Fitting a nanobody to a D-alanyl-D-alanine carboxypeptidase

How do you grip a surface where greasy rings sit beside charges? This site on a D-alanyl-D-alanine carboxypeptidase from Deinococci mixes tryptophans, a phenylalanine and a methionine with aspartates and an arginine, much of it in loops. A binder has to cover the nonpolar parts without stranding polar groups away from water.

The target sequence: MTEPKKNKDLAALFPECRVAVEAWLKQARATFPQFNINVSETRRTKERQEWLYAQGRTRPGPVVTYTLDSRHRAGLAVDLVVTRKLTPFKAEWDWRVWRAIYKAVPPEKYGLRPLDFEMVHLELINSDAILARRPAGLVIT

The starting nanobody: EVQLVESGGGVVQPGGSLRLSCVASRIGYSPMNMAWYRQTPGNQRDWLATISVWGSTKYADSVKGRFTVSRDNAKNTVYLQMNSLRPEDTALYYCRDNMPNYWGQGTLVTVSS

This is the structural model for those sequences.
Amino acid sequence: MTEPKKNKDLAALFPECRVAVEAWLKQARATFPQFNINVSETRRTKERQEWLYAQGRTRPGPVVTYTLDSRHRAGLAVDLVVTRKLTPFKAEWDWRVWRAIYKAVPPEKYGLRPLDFEMVHLELINSDAILARRPAGLVIT
Amino acid sequence: EVQLVESGGGVVQPGGSLRLSCVASRIGYSPMNMAWYRQTPGNQRDWLATISVWGSTKYADSVKGRFTVSRDNAKNTVYLQMNSLRPEDTALYYCRDNMPNYWGQGTLVTVSS
């Protein structure tokens, strides 16, 4: 079984989410020139979410998600990756570094929030309301 | 490379309790999530519980109500309190973060009737 492809394209996001993420990234990059702050994933397909859900359950490795109904499937979330410019191939996983980034550039000021179990994940704060309303242009993949 | 070291396993009677510990080998290491898994011979590792740096928890249905995960961020230590142990809880127990690390050797729990 091969991993279904990631999508990193901001154009795949629901428009409100794209605007919020672009604004946050612009400020975060300006605030931390010593880091590369990039998008590692945007929209997910059902197949990819199922593949990720299987990790740590029927596939080897640690558990990486607790839901099949990820905000990524609706284009309402992104995953980020941070590296230091001096070591650009080594992803930053220390929560204290992530907390410092989010303290300096609070996602909440942009209508975004990280998840408690996944600080690399930013989603629209109002994503539940958007999912309930099902506005024109919302695609769930 | 950071190593997470499990301890506290042993032999216990059904209905008994054990507390497992998971300690990071490097000062300053502080993963966002820590999780417990177990493995029986011939099977894949089963996820049991996860705790976030903020103290939020999630449990597999098979252990909910009997096992409690907790964490001391100052000591980079995660604990698994296992109560009401059953023979089917016999396994190697592992802790792991969600970073690309390797599995350790685990700590053996034997629940014998």
């Amino acid at each position: 079984m091969t991993e279904p492809k990631k999508n990193k394209d901001l154009a795949a996001l629901f428009p409100e989410c794209r605007v919020a993420v672009e604004a946050w990234l612009k400020q975060a990059r300006a605030t931390f020139p010593q880091f590369n702050i990039n998008v590692s994933e945007t929209r997910r397909t059902k197949e990819r979410q199922e593949w990720l859900y299987a990790q740590g359950r029927t596939r080897p490795g640690p558990v990486v998600t607790y839901t099949l109904d990820s905000r990524h499937r609706a284009g309402l979330a992104v995953d980020l990756v941070v590296t230091r410019k001096l070591t650009p191939f080594k992803a930053e996983w220390d929560w204290r570094v992530w907390r410092a980034i989010y303290k300096a550039v609070p996602p909440e000021k942009y209508g975004l929030r990280p998840l408690d179990f996944e600080m690399v994940h930013l989603e629209l704060i109002n994503s539940d309301a958007i999912l309930a309303r099902r506005p024109a242009g919302l695609v769930i993949t | 490379e950071v190593q997470l070291v499990e301890s506290g396993g042993g032999v216990v009677q059904p209905g008994g309790s054990l507390r497992l510990s998971c300690v990071a080998s490097r000062i300053g290491y502080s993963p966002m999530n820590m999780a417990w898994y177990r493995q029986t011979p011939g099977n894949q590792r089963d996820w049991l519980a996860t705790i976030s740096v903020w103290g939020s928890t999630k449990y597999a249905d098979s252990v909910k109500g009997r096992f409690t995960v907790s964490r001391d961020n100052a000591k980079n230590t995660v604990y698994l309190q296992m109560n009401s142990l059953r023979p089917e809880d016999t396994a190697l127990y592992y802790c792991r973060d969600n970073m690309p690390n390797y599995w350790g050797q685990g700590t053996l729990v034997t629940v014998s009737s």

Every structure and effect on binding here comes from computer prediction, with nothing measured. Residues are numbered sequentially along each chain, not by an antibody scheme. Each step edits the nanobody and is compared with the reference, the best design up to that point.

We begin in the CDR2 loop, changing tryptophan 54 to phenylalanine and serine 56 to glycine. Trp54 lies against the target's Trp95, Asp116 and Met119, while Ser56 hydrogen-bonds to Asp116 and touches Phe117. Predicted binding is about the same, so the reference stays. The smaller ring loses Trp95 and the glycine loses the hydrogen bond, but the binder's Met32 now reaches Trp95, perhaps compensating.

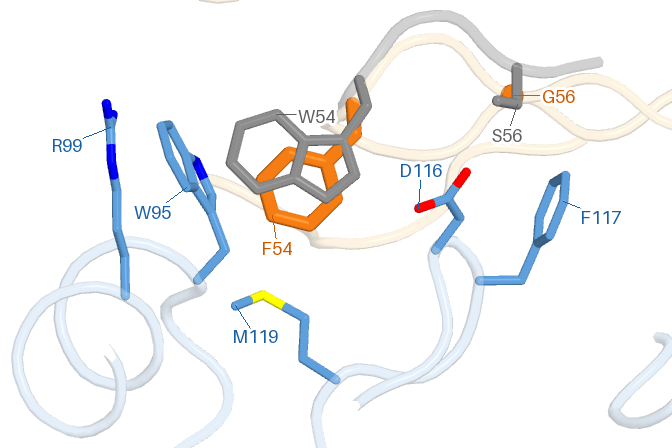
Trp54 to Phe and Ser56 to Gly near the target's Trp95, Asp116, Phe117 and Met119, with old side chains gray, new ones orange and target residues blue. In every panel, a dashed line is a polar contact in that particular model; the discussion ignores those that don't recur across predictions.

In CDR3, proline 100 goes to serine. The proline has no consistent contact with the target. This edit is predicted to strengthen binding and enters the reference. Ser100 only grazes the target's Pro62, so contacts explain little; removing the proline ring may let the loop settle differently.

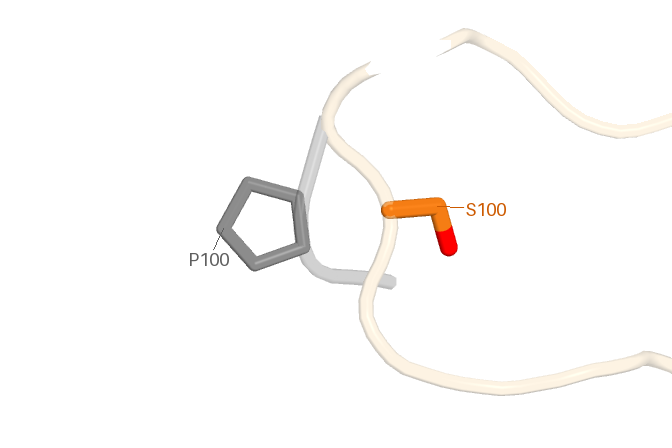
Pro100 to Ser, with no target residue close enough to draw.

Nearby, asparagine 98, which brushes the target's Pro62 and Val63, changes to leucine. The variant is predicted to bind more tightly and becomes the reference. Leu98 rests on Pro62, whose nonpolar ring probably suits it better than an amide. The pose also shifts: the binder's Ser30 pairs backbone to backbone with the target's Trp95 and hydrogen-bonds to its Arg96, while the binder's Met32 leaves Phe117 and Glu118.

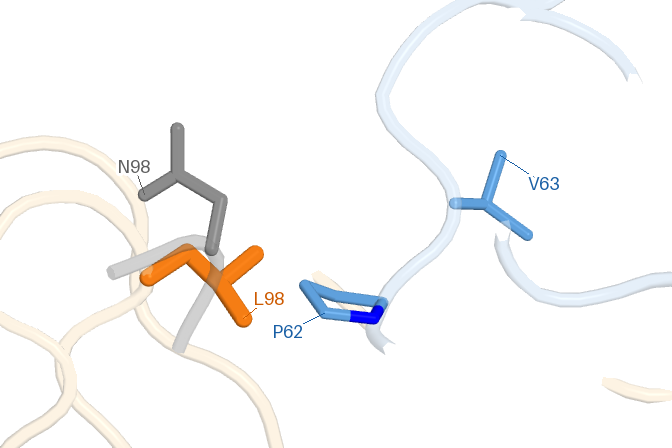
Asn98 to Leu beside the target's Pro62 and Val63.

Back in CDR2, the edits are serine 52 to histidine and valine 53 to isoleucine. Ser52 hydrogen-bonds to the target's Asp116 and sits against Phe117; Val53 touches Trp95. Together they are predicted to destabilize the complex severely and are dropped. No reliable pose emerges. Both side chains grow, so crowding is plausible, though either could be responsible.

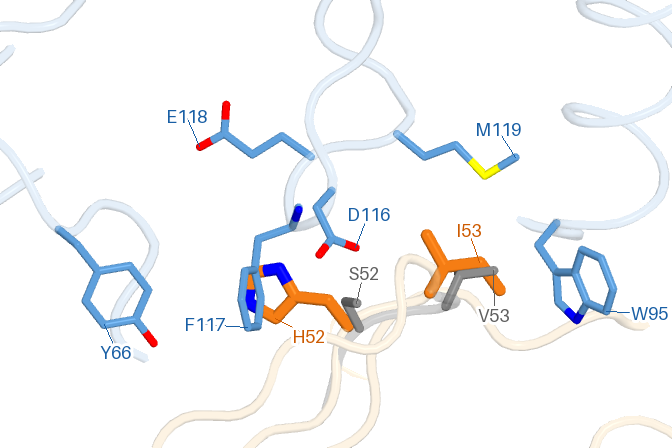
Ser52 to His and Val53 to Ile, overlaid on the earlier pose near the target's Trp95, Asp116 and Phe117.

Changing only serine 52 to asparagine alters the same contact with the target's Asp116 and Phe117. Predicted binding weakens sharply, and the serine stays. Again the binder cannot be placed with confidence. Asparagine can also donate hydrogen bonds, so this spot seems to need a short hydroxyl, not just any polar group.

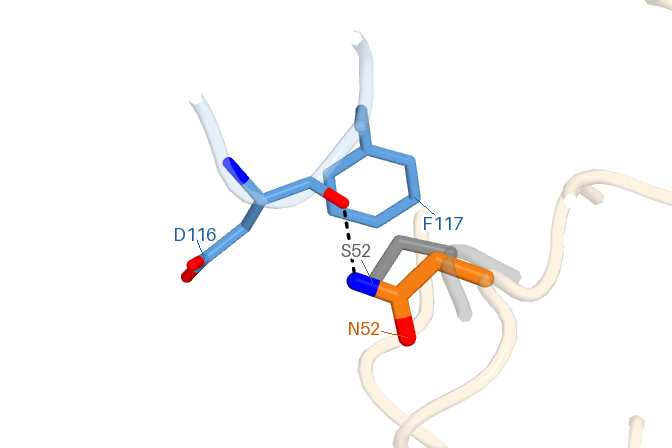
Ser52 to Asn beside the target's Asp116 and Phe117.

Next comes isoleucine 51 to phenylalanine, at a CDR2 position that only skims the target's Phe117. It is expected to hurt badly and is discarded. The model finds no convincing arrangement. Position 51 usually faces into a nanobody's own fold, where a bulky ring could distort the loop.

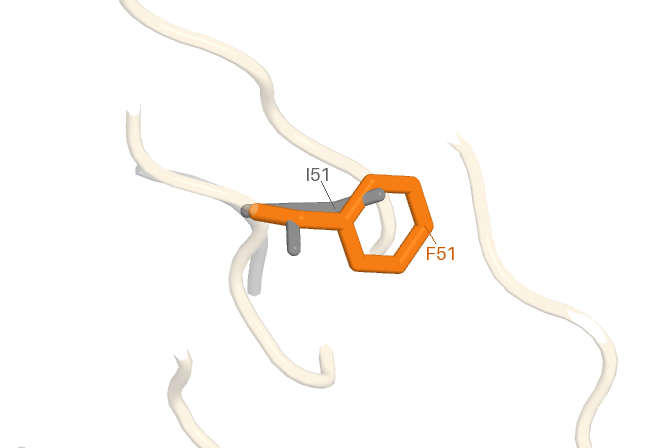
Ile51 to Phe, overlaid on the earlier pose, with no target residue close enough to draw.

In CDR3, methionine 99 to glutamate replaces a side chain resting on the target's Trp93. The complex is predicted to be far less stable, so the methionine remains. The variant has no trustworthy pose, likely because a carboxylate is costly to take out of water and press against a nonpolar patch.

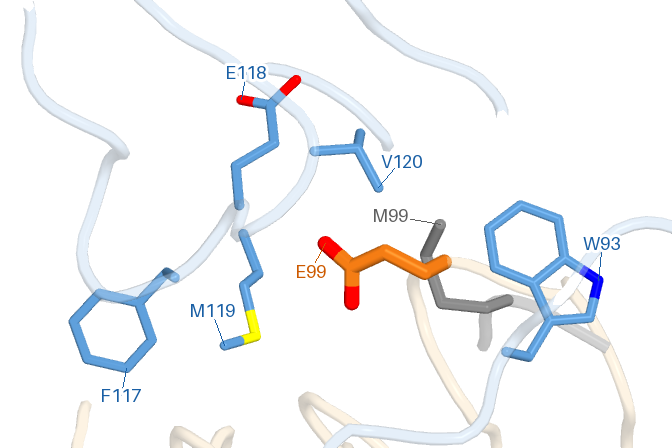
Met99 to Glu near the target's Trp93, Phe117, Glu118, Met119 and Val120.

Another step pairs serine 56 to arginine with leucine 98 to glycine. Ser56 contacts the target's Asp116 and Phe117, and Leu98 covers Pro62. This variant is predicted to bind much more weakly and is set aside. Arg56 forms a salt bridge with Asp116, but Gly98 loses Pro62, and the binder's Met32 slips off Trp93 and Val120. Lost packing may outweigh the charge pair, although the edits cannot be judged separately.

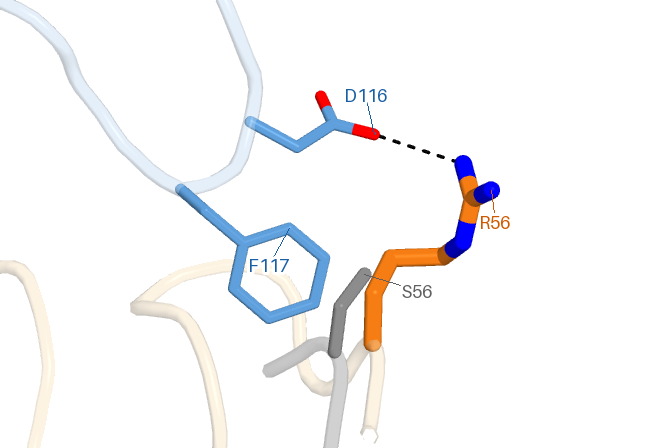
Ser56 to Arg beside the target's Asp116 and Phe117.

Now serine 30 goes to alanine in CDR1, and threonine 57 to valine in CDR2. Ser30 holds the target's Asp94 and Trp95 through backbone hydrogen bonds and also bonds to its Arg96; Thr57 scarcely meets Phe117. The pair is predicted to stabilize the complex, and both join the reference. Ala30 keeps the backbone bonds and the packing against Trp95 and the target's Arg96, so the hydroxyl looks dispensable. Val57 stays peripheral, and the binder's Val53 gains contact with Met119. Neither edit can be credited alone.

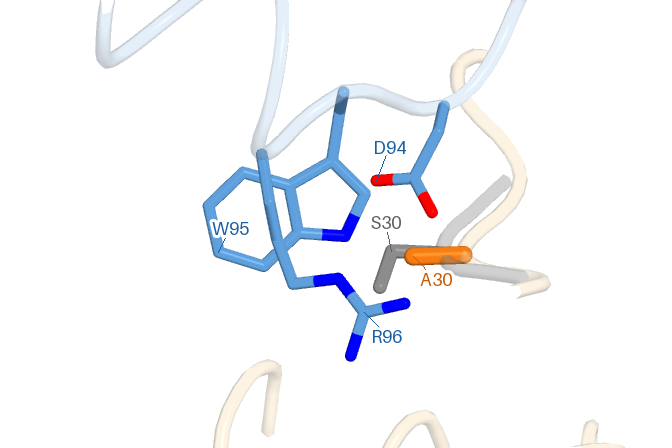
Ser30 to Ala beside the target's Asp94, Trp95 and Arg96.

Methionine 99 to leucine revisits the contact with the target's Trp93. The prediction is a large loss of binding, and Met99 is retained. Leucine still touches Trp93, while the binder's Val53 loses Met119 and its Trp54 gains Trp95. These small changes hardly explain the drop. Since glutamate also fares poorly, methionine's slender, flexible shape may matter along with its greasiness.

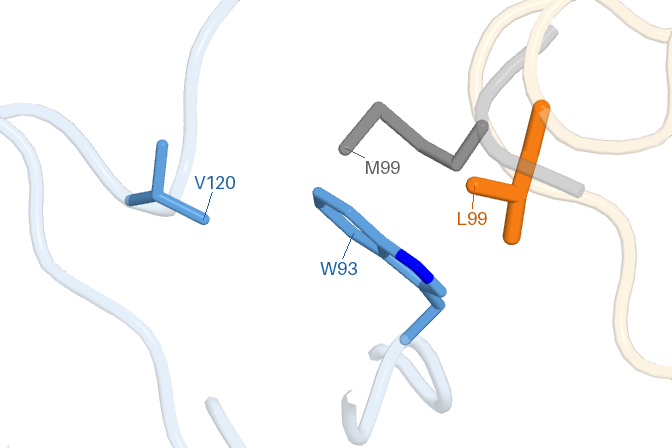
Met99 to Leu near the target's Trp93 and Val120.

The binder's own arginine 96, in CDR3, lies against the target's Pro62 and is changed to lysine. This is expected to hurt, leaving the reference as it is. Lysine keeps the charge but makes no lasting target contact, which suggests that arginine's reach and flat tip are what serve Pro62.

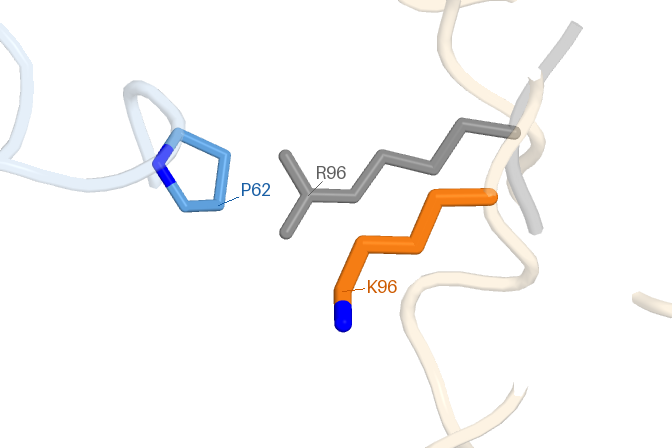
The binder's Arg96 to Lys beside the target's Pro62.

Isoleucine 51 to valine trims a residue at the fringe of the target's Phe117. Predicted binding is essentially unchanged, and Ile51 stays. Valine makes the same glancing contact, though the binder's Val53 loses Met119. The position apparently tolerates a slightly smaller branched side chain far better than a ring.

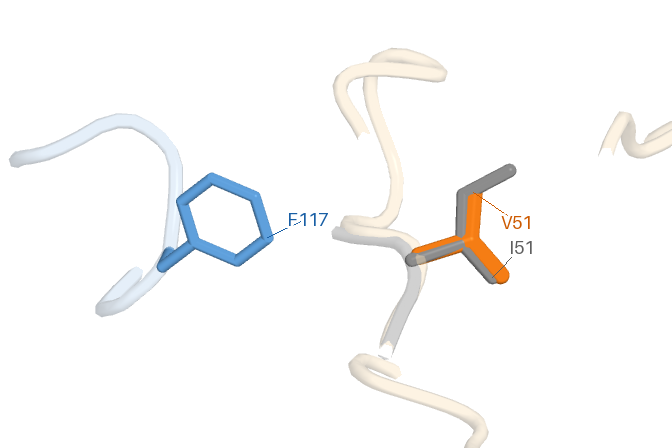
Ile51 to Val near the target's Phe117.

Valine 57 to isoleucine enlarges another residue that only brushes the target's Phe117. It is predicted to weaken binding and is not kept. Ile57 remains just as marginal, and the binder's Asn33 and Ser52 actually gain packing on Phe117 and Asp116 respectively. The contacts do not account for this result.

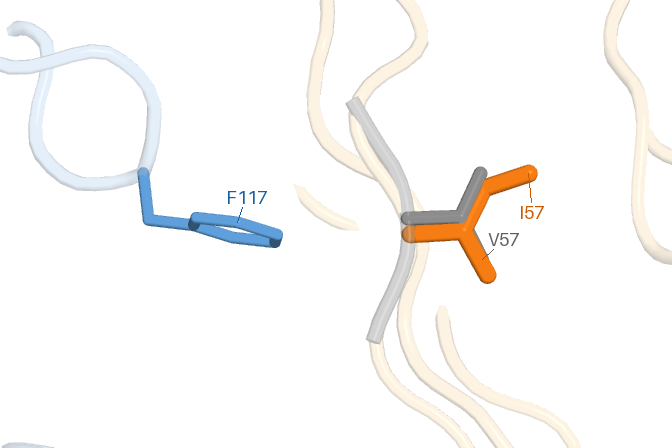
Val57 to Ile near the target's Phe117.

In CDR1, tyrosine 29 goes to leucine and proline 31 to glycine. Tyr29 lightly touches the target's Asp94 and Arg96, and Pro31 its Trp95. The variant is predicted to bind far more weakly and goes no further. Its pose is uncertain. These residues flank Ala30 and may hold its backbone in position for hydrogen bonding.

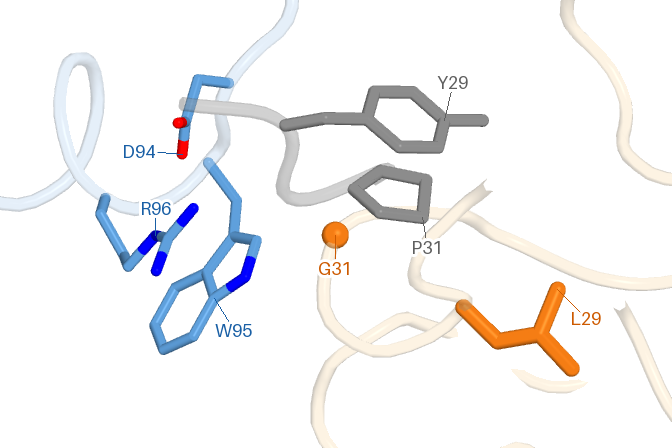
Tyr29 to Leu and Pro31 to Gly near the target's Asp94, Trp95 and Arg96.

Lysine 58 to arginine changes a CDR2 side chain lying across the target's Tyr66 and Phe117. Binding is predicted to hold steady, so the lysine is left in place. Arginine touches the same rings, and either long chain can probably cover them while keeping its charge in water.

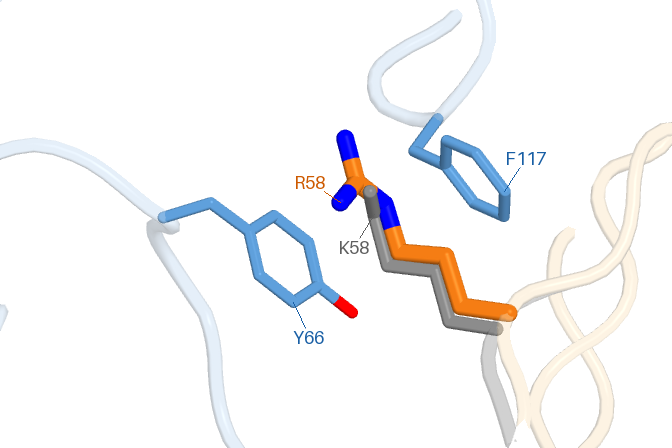
Lys58 to Arg beside the target's Tyr66 and Phe117.

Alanine 30 to serine is then combined with proline 31 to glycine. Ala30 makes the backbone bonds to the target's Asp94 and Trp95, which Pro31 grazes. The edits are predicted to destabilize the complex greatly, and the reference stands. No dependable pose results. Earlier references accommodate Ser30, and both Gly31 variants lose their pose, so extra loop flexibility is the likelier cause, though Gly31 is never tested alone.

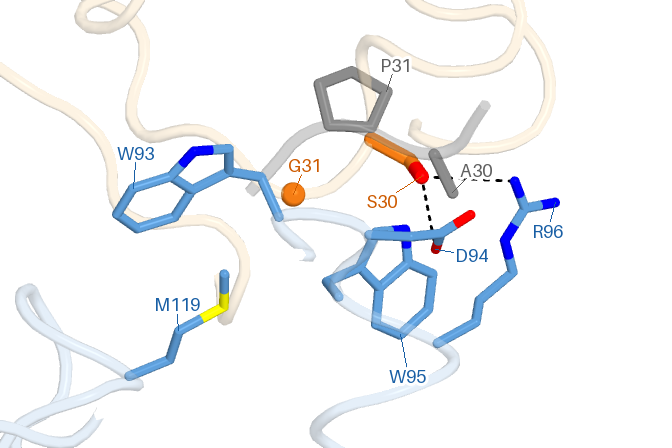
Ala30 to Ser and Pro31 to Gly near the target's Trp93, Asp94, Trp95 and Arg96.

The best design overall carries Ala30, Val57, Leu98 and Ser100. It is predicted to bind much more tightly than the starting nanobody, with a confidently modelled interface.

Its sequence: EVQLVESGGGVVQPGGSLRLSCVASRIGYAPMNMAWYRQTPGNQRDWLATISVWGSVKYADSVKGRFTVSRDNAKNTVYLQMNSLRPEDTALYYCRDLMSNYWGQGTLVTVSS

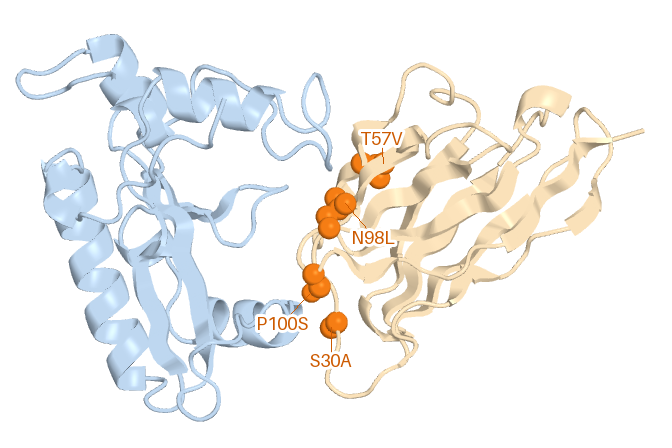
The final complex, with the target pale blue, the binder pale orange and side chains that differ from the start as orange spheres.

So what does this target want? The predictions favor nonpolar cover for its aromatic patch: the binder's Met32 against Trp93, Trp95, Trp98, Met119 and Val120, Met99 on Trp93, and Val53 and Trp54 around Met119. The target's Pro62 suits the binder's Leu98 and Arg96, while Tyr66 and Phe117 accept lysine or arginine at binder position 58.

The favored polar contacts are short ones. The backbone of the binder's Ala30 bonds to Asp94 and Trp95, probably steadied by Pro31. Its Asn33 bonds to the backbone of Phe117, and its Ser52 and Ser56 to Asp116. In the binder, the predictions prefer serine to proline at 100 and argue against larger side chains at 51, 52 and 57, and probably glycine at 31. They also warn against assuming that similar residues are interchangeable, as with leucine for Met99 or lysine for Arg96.